Interviewer: The target is a helix-turn-helix protein from Bacteroides.

Target sequence: MKGYERATKEEIYDRLRIEANCHAQIERIIHLRHLCNLNLEEAADVTNLSISTLSRYENEVTKCSVQSLITICYHYQKYLHKRHIPFDRSLFLIDMNTFDN

Starting minibinder sequence: SITLDELLERVLEVFGMSEEELDELEEEIEADAAKLSSEEFFRLIGIALEVVRNVLDDDPRAARIKASLSRKDQLFVLFRIRRRIRRIQRRSR

The predicted pose of the binder on its target:
Amino acid sequence: MKGYERATKEEIYDRLRIEANCHAQIERIIHLRHLCNLNLEEAADVTNLSISTLSRYENEVTKCSVQSLITICYHYQKYLHKRHIPFDRSLFLIDMNTFDN
Amino acid sequence: SITLDELLERVLEVFGMSEEELDELEEEIEADAAKLSSEEFFRLIGIALEVVRNVLDDDPRAARIKASLSRKDQLFVLFRIRRRIRRIQRRSR
């Protein structure tokens, strides 16, 4: 389904549900960055990425591999742990139960 | 059949909001979102999908779900629905 075309309500819902699942990890890394209270420059240092690379991942301009997503989440979680900021460990794993019934 | 623009219009109607109002509130919405626990964050994402399903089905439960939410949670849900729609549209080239 293309974004500007007419579609059935089933096609639209399926697309949005797939979009939610495919991008859940991007939403997760954005959420983790905000929990860390880091801007993109600071987050780039924490994750060992360039500012532009991290920005492209968050804006979904560049596809982020599963390995990269796990690595980014690990660095944010380590940052939070070192600072005794509580976080939900489910952010480390894709929680398919939120989207699957 | 409908378009994603039509869906967003119907969702905005349920929330009594315009896109301009959302744009004006974006910084506040994201700041509030940053304070949510992970569990609360993903619960609200699930509610967003439930609202979409009910709007697509023309089910009055969409309005009842919206009414059960705090104003802060309403803004979170609405903003995330628009964000997902606009991402799909940006990728359609």
């Amino acid at each position: 389904m293309k974004g500007y075309e007419r579609a059935t309500k089933e096609e639209i819902y399926d697309r949005l549900r797939i979009e939610a699942n495919c991008h859940a990890q991007i939403e997760r890394i954005i959420h983790l960055r905000h929990l860390c209270n880091l801007n993109l420059e600071e987050a780039a240092d924490v994750t060992n990425l360039s500012i532009s690379t991290l920005s492209r991942y968050e804006n979904e301009v560049t596809k982020c591999s599963v390995q990269s997503l796990i690595t980014i989440c690990y660095h944010y979680q380590k940052y939070l742990h070192k600072r005794h900021i509580p976080f939900d460990r489910s952010l480390f794993l894709i929680d398919m139960n939120t989207f699957d019934n | 059949s409908i378009t994603l623009d039509e869906l967003l219009e119907r969702v905005l109607e349920v929330f009594g909001m315009s896109e301009e109002e959302l744009d004006e509130l974006e910084e506040e919405i994201e700041a509030d979102a940053a304070k949510l626990s992970s569990e609360e964050f993903f619960r609200l994402i699930g509610i967003a999908l439930e609202v979409v399903r009910n709007v697509l089905d023309d089910d009055p439960r969409a309005a009842r779900i919206k009414a059960s939410l705090s104003r802060k949670d309403q803004l979170f849900v609405l903003f995330r629905i628009r964000r997902r729609i606009r991402r799909i549209q940006r990728r359609s080239r």

Designer: All structures and binding effects here are computed rather than measured, so they may be mistaken.

Interviewer: Does the binder's R91N variant gain or lose affinity compared with the starting design?

Designer: Neither; predicted affinity is conserved. The binder's R91, in helix 5, forms a salt bridge with the target's E60, whereas asparagine finds no steady partner. That bridge seems dispensable, and the starting design stays in place.

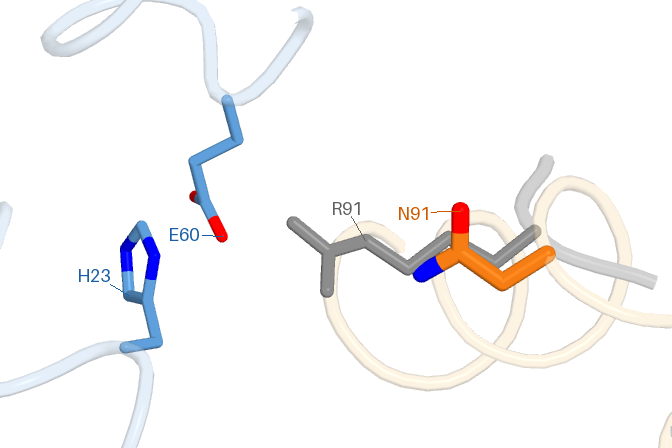
R91N with target residues H23 and E60, showing the old side chain in gray, the new one in orange and the target's residues in blue. Throughout, dashed lines are the polar contacts of just the one model drawn; the discussion ignores those that don't recur across predictions.

Interviewer: How does Q89E stack up against the starting design?

Designer: Roughly level in predicted binding. This helix 5 glutamine touches the target's G3 and Y4 and hydrogen-bonds to the G3 backbone. Glutamate keeps only the packing against G3, while the binder's L4 gains a backbone hydrogen bond there, which may compensate. Q89 stays.

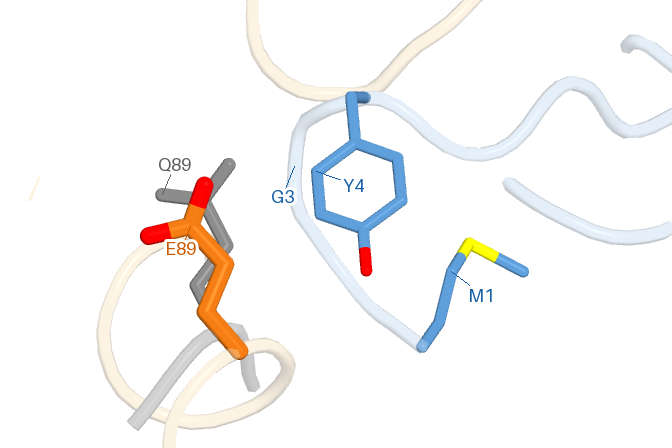
Q89E beside target residues M1, G3 and Y4.

Interviewer: What consequence does S38L have for binding?

Designer: Predicted binding becomes far stronger. In helix 3, serine rests against the target's D88, while leucine reaches E27 and H31 on a target helix. The larger, nonpolar side chain probably covers surface that serine leaves open. Elsewhere, the binder's R80 trades its salt bridge with target E27 for a hydrogen bond to H23. This becomes the best design so far.

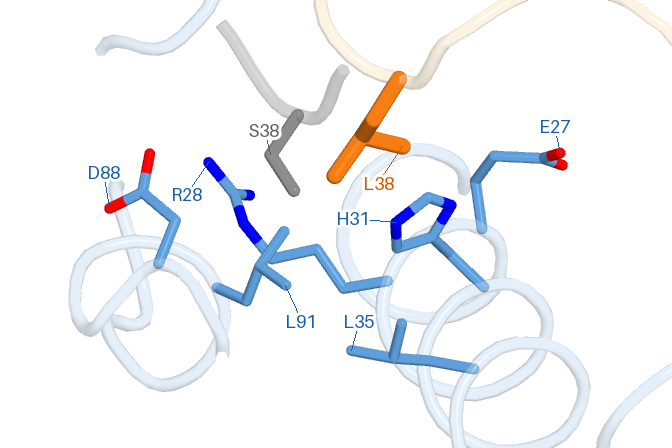
S38L among target residues E27, R28, H31, L35, D88 and L91.

Interviewer: On that background, does F41K tend to improve or spoil binding?

Designer: It is predicted to improve it. The helix 3 phenylalanine lies against the target's H23 and E27. Lysine gives up H23 but still touches E27 and adds a salt bridge to it. A hydrocarbon stem ending in a positive charge plausibly suits this acidic spot better than a ring does. F41K is carried forward with S38L.

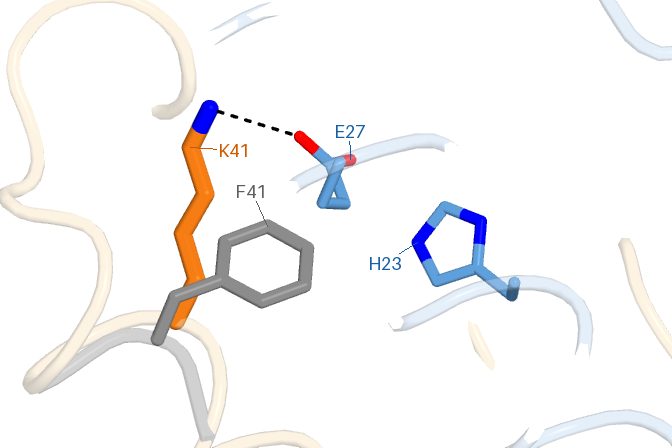
F41K next to target residues H23 and E27.

Interviewer: If we introduce L4I/F42A, should we expect the binder to improve?

Designer: No, expect a decline. At position 4 in helix 1, isoleucine keeps the target's M1 and G3 but loses I12. In helix 3, alanine loses the ring's contacts with target A24 and T98, and the binder's I45 and L49 also let go of target F99. Lost packing is the likely cause, though neither change can be blamed separately. Both are dropped.

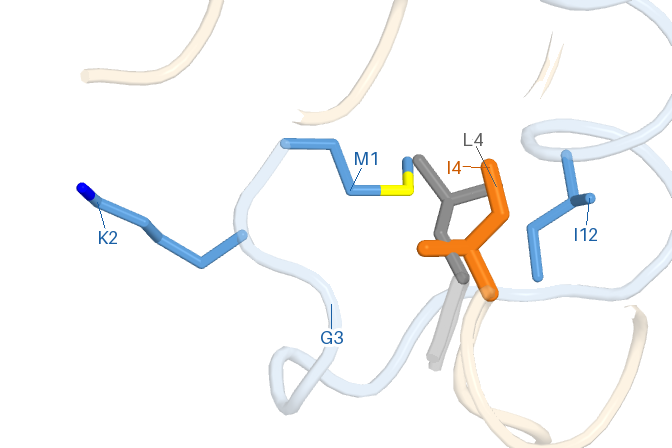
L4I with target residues M1, K2, G3 and I12.

Interviewer: How does I2A alter the interaction with the target?

Designer: The modelled interaction is diminished. In the binder's opening loop, I2 nestles against the target's I12 and shares a backbone hydrogen bond with A7. Alanine holds neither. Its backbone could make the same bond, so the branched side chain probably helps hold the loop in position. I2 stays.

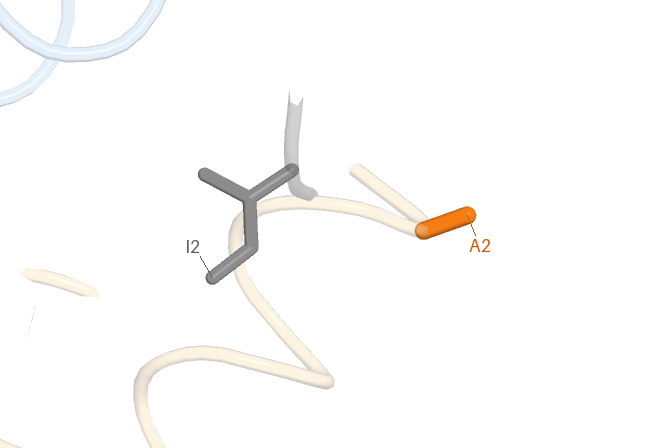
I2A, with the old binder laid onto the new pose and no target residue close enough to be drawn.

Interviewer: Does T3D gain or lose affinity against the best design so far?

Designer: It loses predicted affinity. Threonine, in the same loop, leans on the target's R6. Aspartate might seem a natural partner for arginine, yet it makes no lasting contact, and the binder's S1 and I2 lose their backbone hydrogen bonds to target R6 and A7. The loop's fit appears to matter more than an opposite charge here, and T3 is kept.

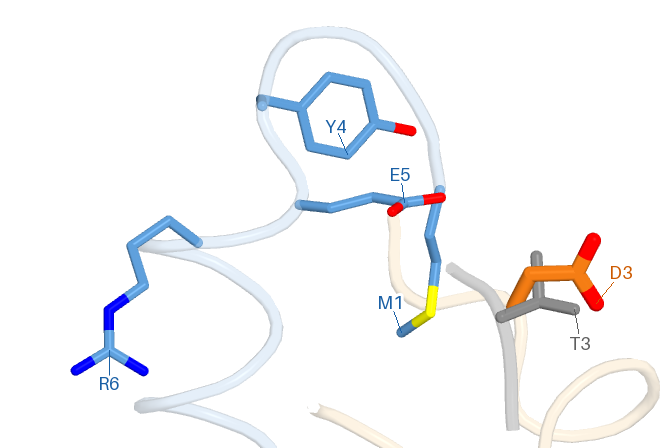
T3D near target residues M1, Y4, E5 and R6.

Interviewer: Where does E6L/I45K stand against the best design so far?

Designer: Behind it in computed binding. Leucine at position 6 in helix 1 removes a salt bridge with the target's R6. In helix 3, I45 touches target F99, whereas lysine meets A20 and hydrogen-bonds to N21. The cost could come from the missing bridge, from placing a charge in a nonpolar contact, or from both. Neither change is kept.

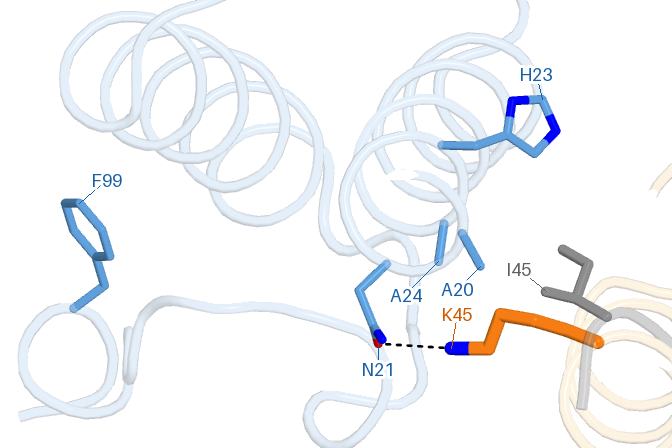
I45K among target residues A20, N21, H23, A24 and F99.

Interviewer: What does I85V/I88V do to binding?

Designer: Predicted binding is essentially unchanged. Both helix 5 side chains become a carbon smaller. Position 88 keeps the target's R15 and E19, loses L16 and gains a backbone hydrogen bond with M1. Position 85, which only grazes L16 as isoleucine, settles against it as valine. The packing seems to be redistributed, and the isoleucines stay.

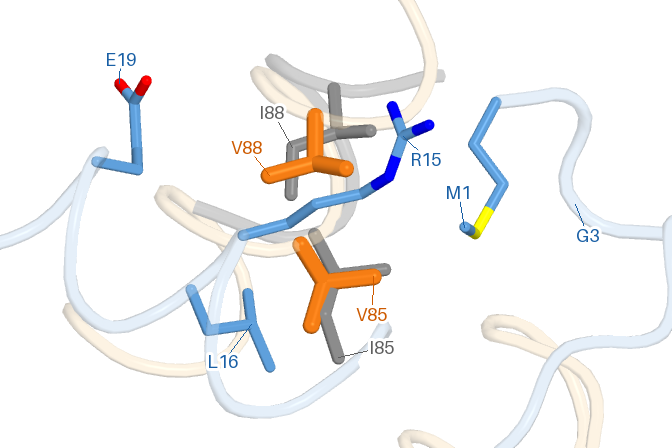
I85V/I88V with target residues M1, G3, R15, L16 and E19.

Interviewer: Is Q89F likely to improve binding or spoil it?

Designer: In the predictions it seems to do neither. Phenylalanine lies against the target's K2 and G3, giving up glutamine's Y4 contact and its hydrogen bond to the G3 backbone. As with glutamate, losing that bond carries no evident net cost. The change is not adopted.

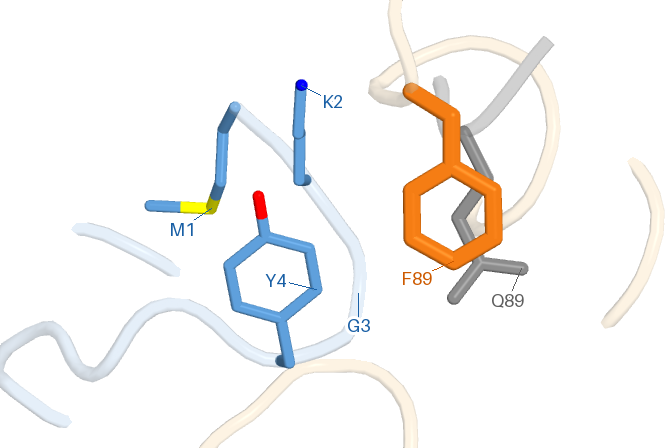
Q89F beside target residues M1, K2, G3 and Y4.

Interviewer: Should we expect a better binder from R80F/R87H?

Designer: Yes, improvement is expected. Both sit in helix 5. At 80, phenylalanine loses arginine's hydrogen bond to the target's H23 but stays against that residue and also covers A20. At 87, histidine replaces a salt bridge to target E19 with a hydrogen bond and retains the bond to the E60 backbone. A ring may suit the surface around A20, and histidine offers polar contacts from a less flexible side chain, but their contributions cannot be separated. Both join the best design so far.

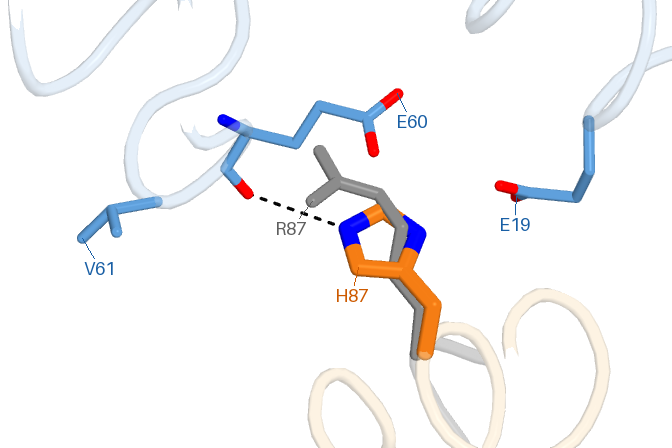
R87H with target residues E19, E60 and V61.

Interviewer: How does R53M affect the interaction?

Designer: It leaves the modelled interaction about as strong. Arginine and methionine at this helix 3 position both rest on the target's Y13, which suggests that the contact needs no charge. R53 remains.

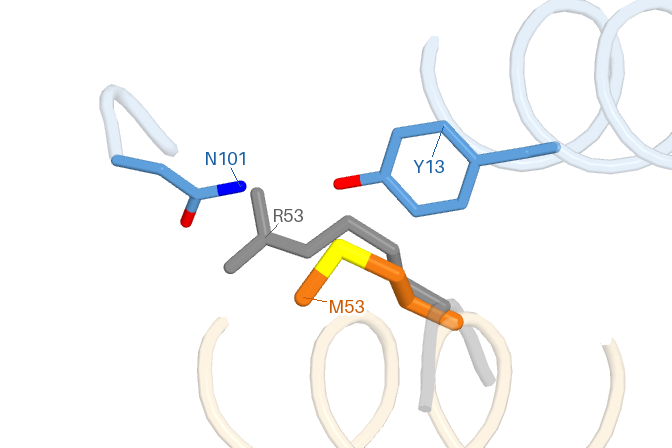
R53M near target residues Y13 and N101.

Interviewer: Does the F80Y variant gain or lose affinity?

Designer: Neither; computed affinity holds steady. Tyrosine keeps the ring against the target's H23 and adds a hydrogen bond to it, but loses the A20 contact. Arginine here also bonds to H23, so that bond does not appear to be what sets designs apart. F80 is retained.

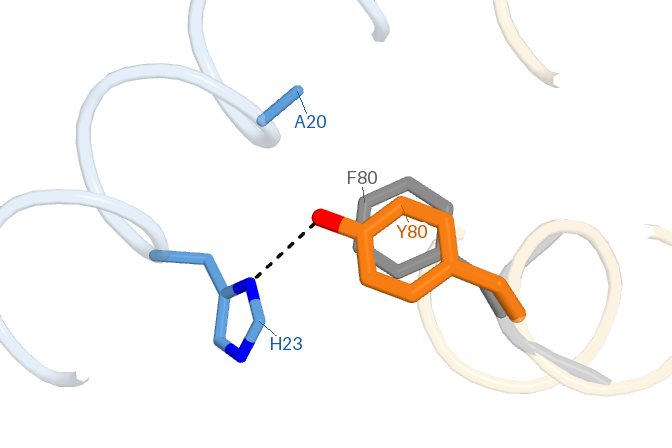
F80Y beside target residues A20 and H23.

Interviewer: How does L7F/L56F compare with the best design so far?

Designer: About level in predicted binding. In helix 1, L7 only brushes the target's I12 and L16, while phenylalanine makes firmer contact with I12. In helix 3, L56 touches target K9, I12 and Y13, but phenylalanine keeps only K9. A gain at one position may offset a loss at the other. Both leucines stay.

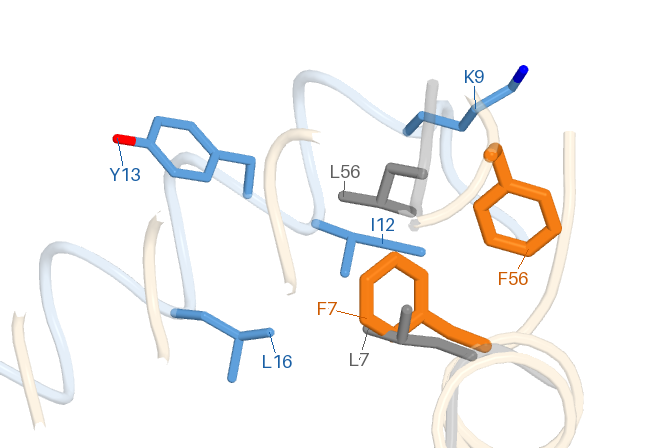
L7F/L56F with target residues K9, I12, Y13 and L16.

Interviewer: What follows for binding from F42Y?

Designer: No meaningful change is predicted. Tyrosine preserves this helix 3 ring's contacts with the target's A24, T98 and F99, loses R28 and adds a hydrogen bond to the A24 backbone. The ring common to both residues probably does most of the work. F42 is kept.

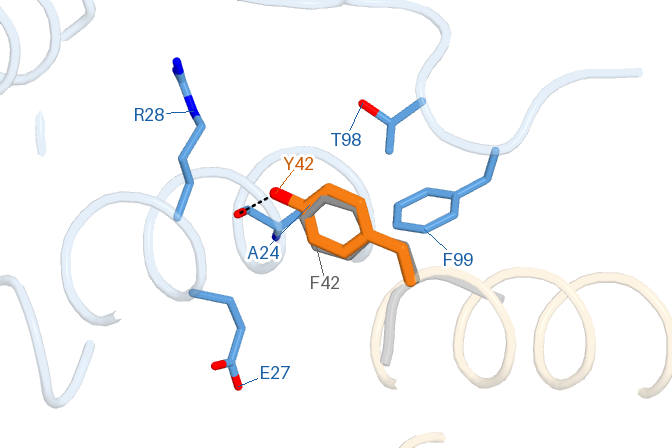
F42Y among target residues A24, E27, R28, T98 and F99.

Interviewer: Does Q89A tend to help or harm binding?

Designer: Neither, according to the prediction. Alanine only skims the target's M1 and G3, without glutamine's hydrogen bond or Y4 contact. The binder's T3 picks up target Y4 and E5, as it does with glutamate or phenylalanine at 89, so the opening loop may be compensating. Q89 stays.

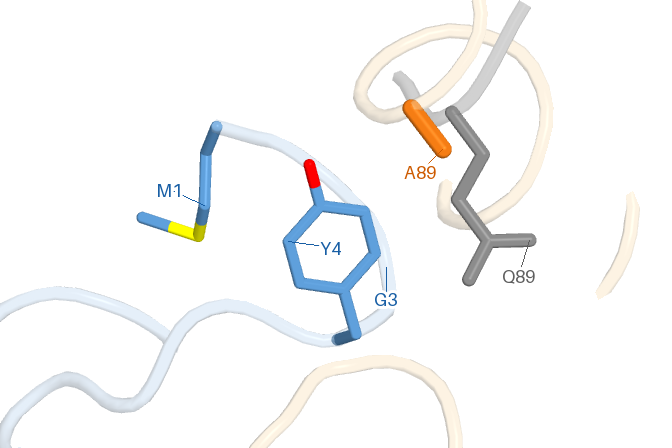
Q89A near target residues M1, G3 and Y4.

Interviewer: Which design is best overall?

Designer: The one carrying S38L/F41K/R80F/R87H, which is predicted to bind far better than the start and has a confidently modelled interface.

Final sequence: SITLDELLERVLEVFGMSEEELDELEEEIEADAAKLSLEEKFRLIGIALEVVRNVLDDDPRAARIKASLSRKDQLFVLFFIRRRIRHIQRRSR

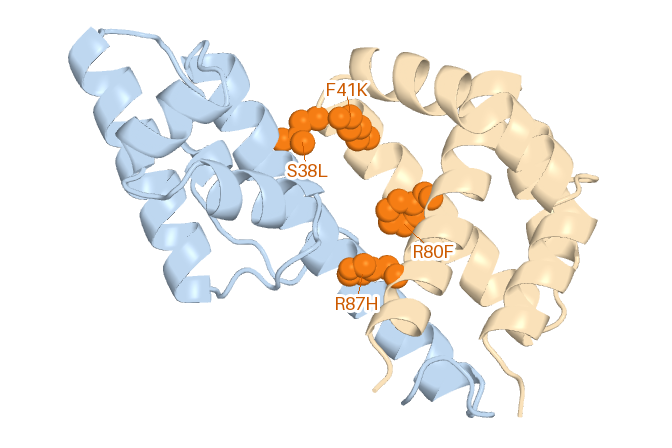
The whole final complex, with the target in pale blue, the binder in pale orange and the S38L/F41K/R80F/R87H side chains as orange spheres.

Interviewer: What does this target want from a binder?

Designer: The predictions most clearly favor two features of binder helix 3: a nonpolar leucine at 38 against the target's E27, R28 and H31, and a positive lysine at 41 paired with E27. They accept phenylalanine or tyrosine at binder position 42, with the nonpolar I45 and L49 also meeting target F99.

In helix 5, they favor the combination of an aromatic ring at 80, against target H23, and histidine at 87, near target E19 and E60. In the binder's opening loop, they prefer isoleucine at 2 and threonine at 3, which seem to support backbone hydrogen bonds to target R6 and A7.

They argue against shrinking binder residue 2 to alanine or putting aspartate at 3, and against L4I/F42A and E6L/I45K, each judged only as a pair. Binder positions 53, 89 and 91 tolerate the replacements tried. Overall, the predictions favor well-fitted packing and a charge partner for target E27, while an added hydroxyl on the ring at 42 or 80 brings no clear benefit.